# Designing a minibinder for streptothricin hydrolase

The target is bacterial streptothricin hydrolase.

Target sequence: MPTALLIIDVQHALCTGAEAVADASRTIANINLLSQRARAARVPVIFVQHEDAGSLRHDSEGWQLAQGLENTPQDIRLRKRGSDAFHQTELQSMLKMRHISQLVICGMQTEFCVESTVRRALALGYPVTLAGDGHTTTHNGVLEAASIVAHHNATLSNLGAYGVRTTIQAAHDITF

Starting binder sequence: MSEAQMRRDIRRALELLRDFAEAEENPFDTPGMSMLEQQQIVRAYYMARNNPEFLRLYLEMAR

The predicted pose of the binder on its target:
Amino acid sequence: MPTALLIIDVQHALCTGAEAVADASRTIANINLLSQRARAARVPVIFVQHEDAGSLRHDSEGWQLAQGLENTPQDIRLRKRGSDAFHQTELQSMLKMRHISQLVICGMQTEFCVESTVRRALALGYPVTLAGDGHTTTHNGVLEAASIVAHHNATLSNLGAYGVRTTIQAAHDITF
Amino acid sequence: MSEAQMRRDIRRALELLRDFAEAEENPFDTPGMSMLEQQQIVRAYYMARNNPEFLRLYLEMAR
Repeated sequence: MPTALLIIDVQHALCTGAEAVADASRTIANINLLSQRARAARVPVIFVQHEDAGSLRHDSEGWQLAQGLENTPQDIRLRKRGSDAFHQTELQSMLKMRHISQLVICGMQTEFCVESTVRRALALGYPVTLAGDGHTTTHNGVLEAASIVAHHNATLSNLGAYGVRTTIQAAHDITF
Repeated sequence: MSEAQMRRDIRRALELLRDFAEAEENPFDTPGMSMLEQQQIVRAYYMARNNPEFLRLYLEMAR
């Protein structure tokens, strides 16, 4: 089945300083494993970059892809302003043009852009493999980051009634 | 959470709130603020509600 790898919002502002996600370096390493395998298999690699005001202003230091995140000129870049990577973007038309029928998803933040995009992908009819150790977030003052990650792996894999499902796999176990 | 982590979170929230006091924006509905910056304010609010030591440090640093 034609597959694309979707890497959501792995940007400098999310990985450093006061806004830094938990386990940024380990998460980036797992994402790099996925992107290396995807490229070796000729699977499209799509980097989604969120932009708004402040530290995520387009072309700011914070907006750039995170240090240590591997990328090549052949990789696809997609800009978004909403949480859902499909919302008011070219994502679905890009996927249709390439005859993509399933997604592997990773990135940041677990309960925001990753969750929103997974749910939208299911509603649009894409089976999803979510890299269970390829997404992360910060604590939110209610739950620790690790609890949010574990909760979302359990919850997103149990979403039913779409006709397609999300499967959770560790990055090491994901093949293209 | 360590005291150092609490102080970093409080400092960032106070910086952002100070910026909003200079601008006519609601910190909970601020189209001129990034989603990450909004999250920092909301996070500090819940920490202050749920953690008396965090609230004490927040009030001390806001003076």

All structures and binding outcomes here are a model's predictions, not measurements.

## Helix 3 of the binder

Problem: The starting design is the first template, the best design so far. Its Met35 rests against target His50 and makes a backbone hydrogen bond to target Asp52. What does M35I do?

Solution: The change is predicted to be tolerated, without gain, so the template stays. Ile35 keeps the backbone bond but loses the His50 contact, suggesting that this packing is dispensable or offset by shifts elsewhere.

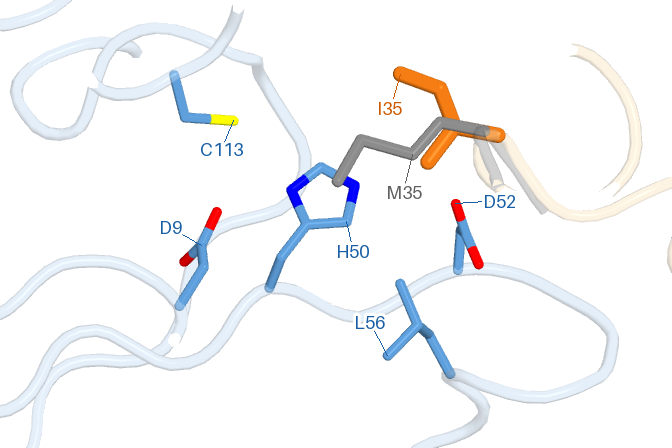
M35I, with the old side chain gray, the new one orange, and target residues including His50 and Asp52 blue. Dashes in these pictures mark polar contacts in a single prediction; the discussion ignores those that don't recur across predictions.

Problem: Binder Arg43 hydrogen-bonds to target His139 and lies against both His139 and Asn140. How does R43Q compare?

Solution: Predicted affinity decreases. The model cannot place this mutant reliably, so its contacts are unknown. Glutamine can still form hydrogen bonds, but may lack the reach or positive charge needed here.

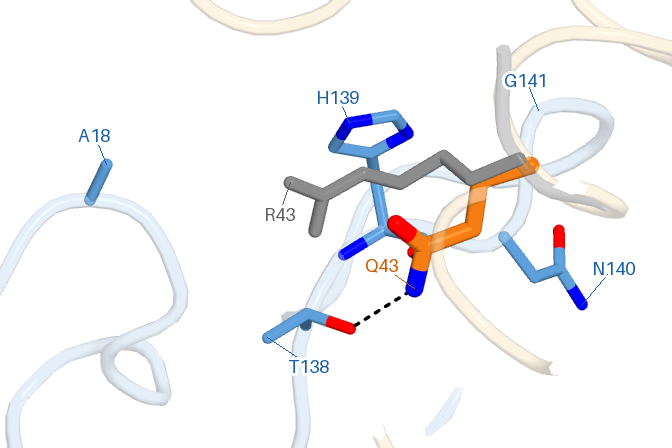
R43Q beside target Thr138, His139 and Asn140.

Problem: Binder Gln39 hydrogen-bonds to target Gln109 and leans on target Phe112. What follows from Q39L?

Solution: The mutant underperforms in silico, and its binding geometry is uncertain. Leucine could suit an aromatic neighbor, but its side chain cannot form the hydrogen bond, which probably matters.

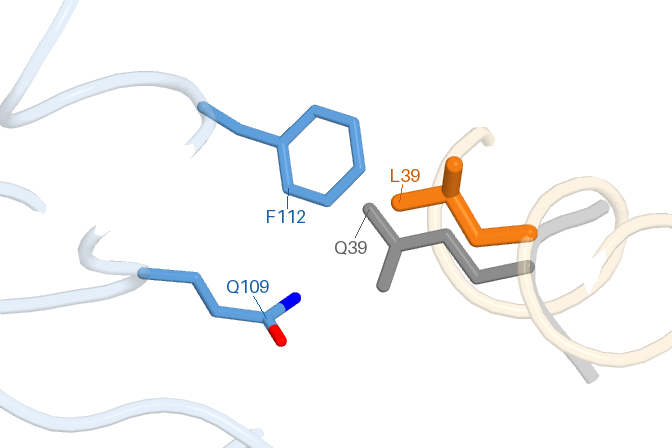
Q39L with target Gln109 and Phe112.

Problem: Q39D instead puts an acid where binder Gln39 meets target Gln109 and Phe112. How does it fare?

Solution: It also comes out behind in the prediction, with no dependable structure. Aspartate is polar, but shorter and charged. Both results suggest a need for glutamine's combination of length and a neutral amide.

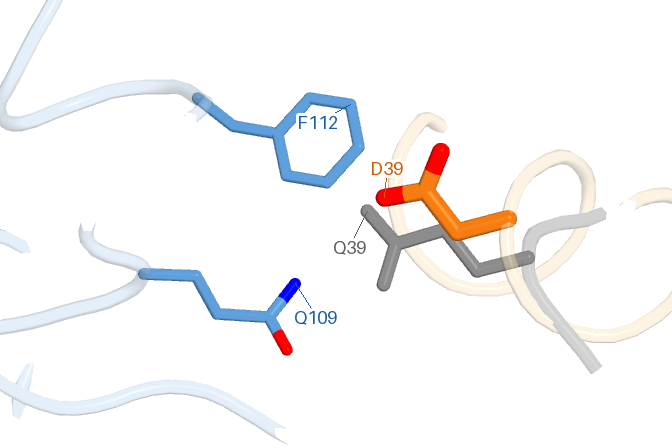
Q39D with target Gln109 and Phe112.

Problem: Binder Leu36 nestles among target Ala13, Leu14, Glu19 and Leu56. What is the effect of L36K?

Solution: The change is predicted to be damaging, and the modelled complex is unreliable. Although lysine might pair with Glu19, the patch is mostly nonpolar, and burying a charge there is probably costly.

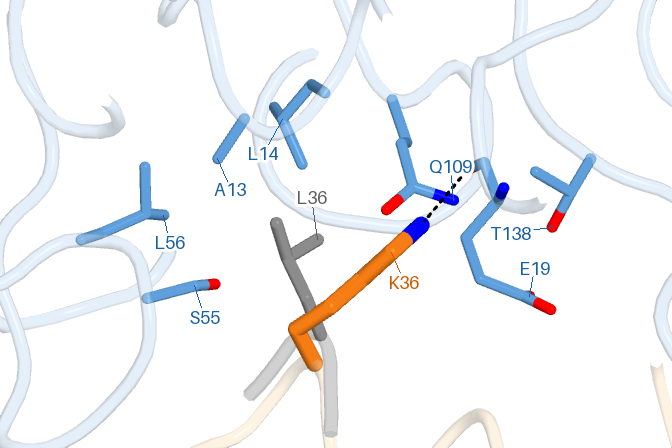
L36K among target Ala13, Leu14, Glu19 and Leu56.

Problem: Binder Glu37 hydrogen-bonds to the backbone of target Ser55, while lying near the like charge of target Glu19. Which way does E37L go?

Solution: The mutant is inferior by the score and cannot be positioned with confidence. Leucine removes both the repulsion and the hydrogen-bonding group, and the latter may count for more.

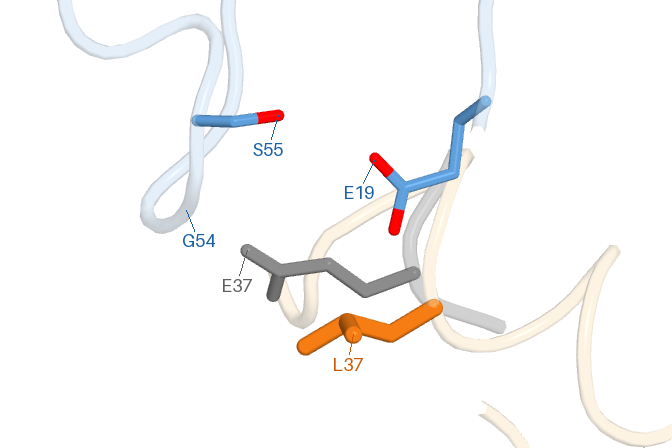
E37L near target Glu19, Gly54 and Ser55.

Problem: E37N replaces the same acid, bonded to target Ser55, with a neutral amide. What happens?

Solution: Predicted affinity decreases again, with no trustworthy contacts to inspect. Polarity alone appears insufficient, perhaps because asparagine is shorter and a weaker hydrogen-bond acceptor than glutamate.

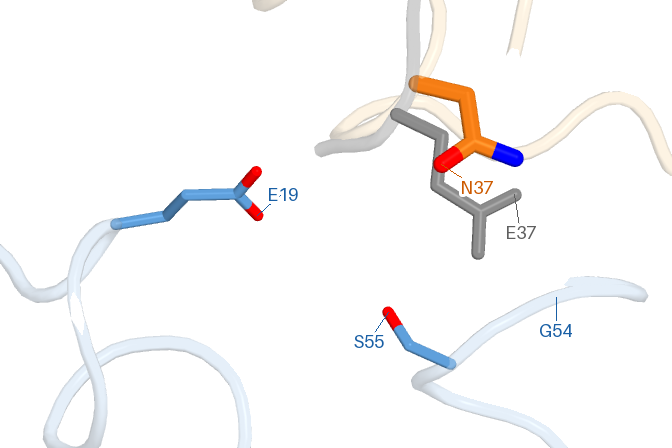
E37N near target Glu19, Gly54 and Ser55.

Problem: Binder Met47 lies against target His139 and Gly141. What does shortening it with M47S do?

Solution: This mutant comes out ahead in the prediction and becomes the template. Ser47 only grazes those two residues. Elsewhere, binder Arg8 meets target Ala18, while binder Arg12 loses its salt bridge to target Glu19 and binder Arg43 its hydrogen bond to His139. A small polar residue may fit more comfortably beside this target loop, but the contacts offer no clear explanation.

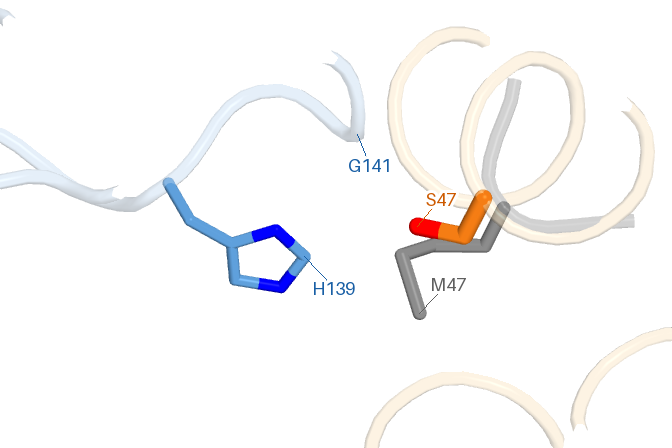
M47S beside target His139 and Gly141.

Problem: In the new template, binder Glu37 only brushes target Gly54 and Ser55. How does E37A compare?

Solution: It underperforms in silico. Ala37 makes no lasting contact with the target, and binder Arg43 trades a salt bridge with target Glu19 for a hydrogen bond to target Thr138. Glutamate may help orient the binder even when its direct contacts look faint.

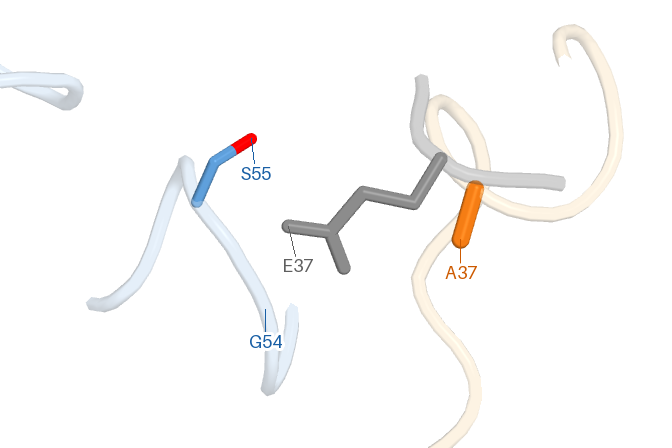
E37A with target Gly54 and Ser55.

Problem: E37H puts an imidazole ring where binder Glu37 skims target Gly54 and Ser55. What is the result?

Solution: Histidine is predicted to be damaging, and the mutant's placement is doubtful. The ring can form hydrogen bonds, but probably cannot stand in for a flexible, charged side chain.

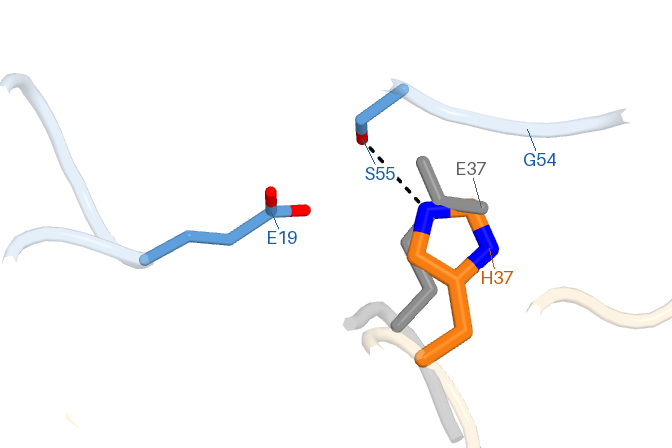
E37H near target Glu19, Gly54 and Ser55.

Problem: What happens when E37Y replaces that glutamate, lightly touching target Gly54 and Ser55, with a larger ring bearing a hydroxyl?

Solution: The mutant comes out behind in the prediction. Yet Tyr37 presses on Gly54 and hydrogen-bonds to Ser55, while binder Gly32 and Ser34 gain hydrogen bonds to target Ala53 and Asp52, respectively. Binder Arg8 loses its packing against target Ala18. These contacts do not account for the result, and added hydrogen bonds need not mean a better design.

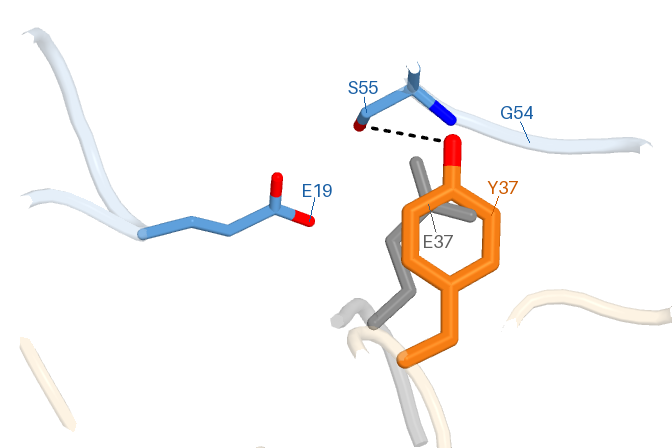
E37Y near target Glu19, Gly54 and Ser55.

## The binder loop before helix 3

Problem: Binder Ser34 makes glancing contact with the target loop from Asp52 to Leu56. What does S34G do?

Solution: Predicted affinity increases, and the template now carries S34G+M47S. Gly34 only brushes target Asp52 and Gly54. Binder Glu37, however, now sits against Gly54 and hydrogen-bonds to the backbone of target Ser55, despite approaching the negative Asp52. Glycine's small size and backbone freedom may let the start of helix 3 settle against this loop.

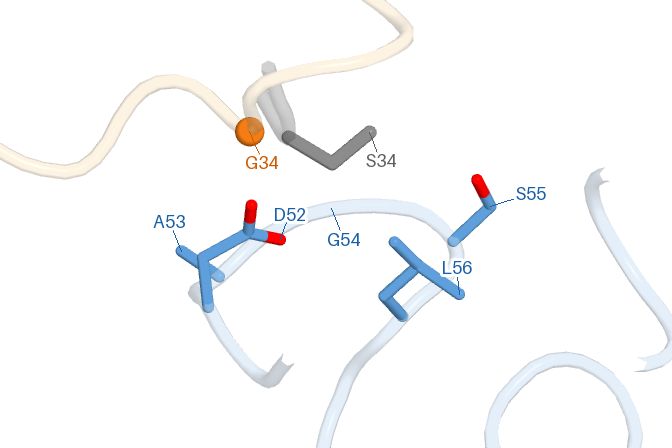
S34G alongside target residues Asp52 to Leu56.

## Across the binder's helices

Problem: Binder Arg8, in helix 1, has only marginal contact with target Ala18 and Glu19. How does R8Q fare?

Solution: The mutant is about level by the score and is not carried forward. Gln8 rests on Ala18, and binder Arg43 gains a hydrogen bond to target Thr138. A positive charge seems unnecessary at this peripheral position.

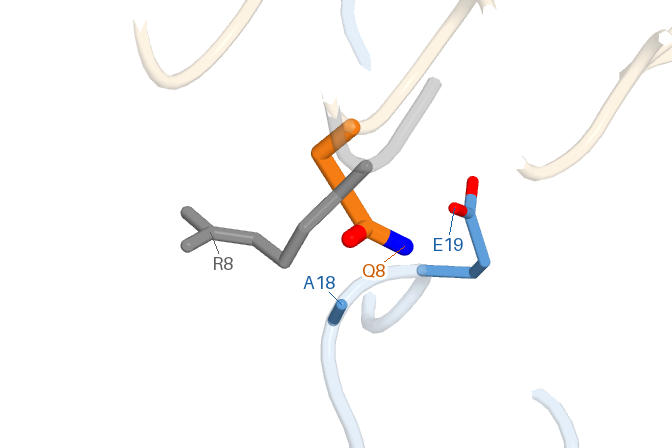
R8Q beside target Ala18 and Glu19.

Problem: With Gly34 in the template, binder Glu37 lies against target Gly54, near Asp52, and hydrogen-bonds to both the backbone and side chain of target Ser55. What does E37H do in this setting?

Solution: Predicted affinity decreases sharply. His37 retains the Gly54 contact but makes neither hydrogen bond. Losing the link to Ser55 probably outweighs any relief from repulsion, consistent with glutamate outperforming every replacement tried in silico.

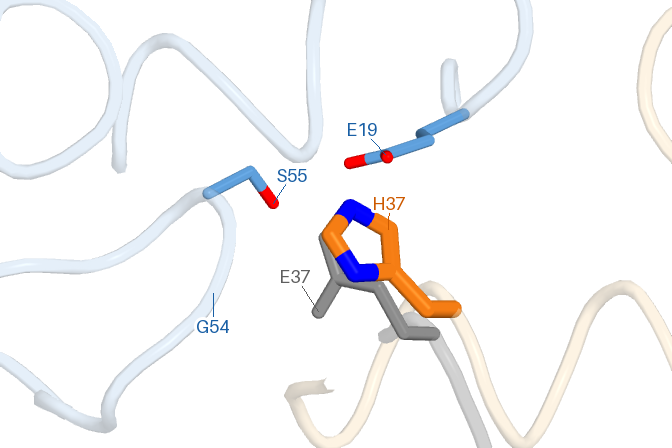
E37H with target Glu19, Gly54 and Ser55.

Problem: Binder Asn50, in helix 3, hydrogen-bonds to the backbone of target Gly141. What follows from N50Y?

Solution: The change is predicted to be tolerated but brings no advantage, so the template keeps Asn50. Tyr50 gives up the bond and leans on target Val142 instead. Nonpolar packing apparently compensates for the lost polar contact.

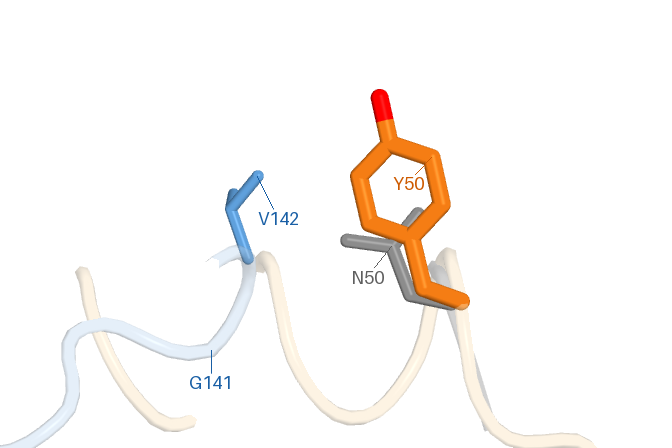
N50Y beside target Gly141 and Val142.

Problem: Binder Ala21, in helix 2, has no persistent contact with the target. What is the effect of A21P?

Solution: The mutant is far superior by the score and becomes the template. Pro21 has no persistent target contact either, so direct interactions cannot explain the gain. Proline restricts the backbone and might favor a helix arrangement that presents the binding face well, though this is conjecture.

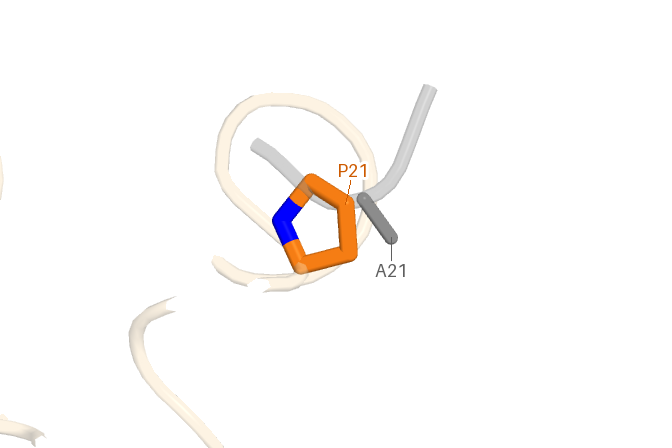
A21P, with no target residue close enough to be drawn.

## The whole interface

The best design overall carries A21P+S34G+M47S and comes out far ahead of the start in the prediction, with a confidently modelled interface.

Final binder sequence: MSEAQMRRDIRRALELLRDFPEAEENPFDTPGMGMLEQQQIVRAYYSARNNPEFLRLYLEMAR

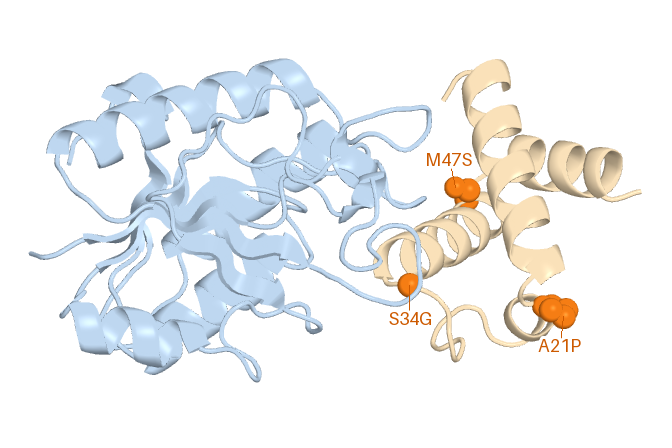
The final complex, with the target pale blue, the binder pale orange, and side chains that differ from the start as orange spheres.

The predictions favor an interface carried by binder helix 3. They call for nonpolar Leu36 against target Ala13, Leu14 and Leu56, and for the carboxylate of Glu37 at target Ser55. They also favor the neutral amide of Gln39 beside target Gln109 and Phe112, and the long, positive Arg43, which in the final model pairs with target Glu19 and lies along target His139 and Asn140.

Around this core, the model prefers small residues at binder positions 34 and 47 and proline at 21, while positions 8, 35 and 50 accept the alternatives tried. It argues against putting lysine into the nonpolar patch, shortening Gln39 or making it hydrophobic, exchanging Arg43 for a shorter neutral residue, and replacing Glu37 merely because target acids lie nearby.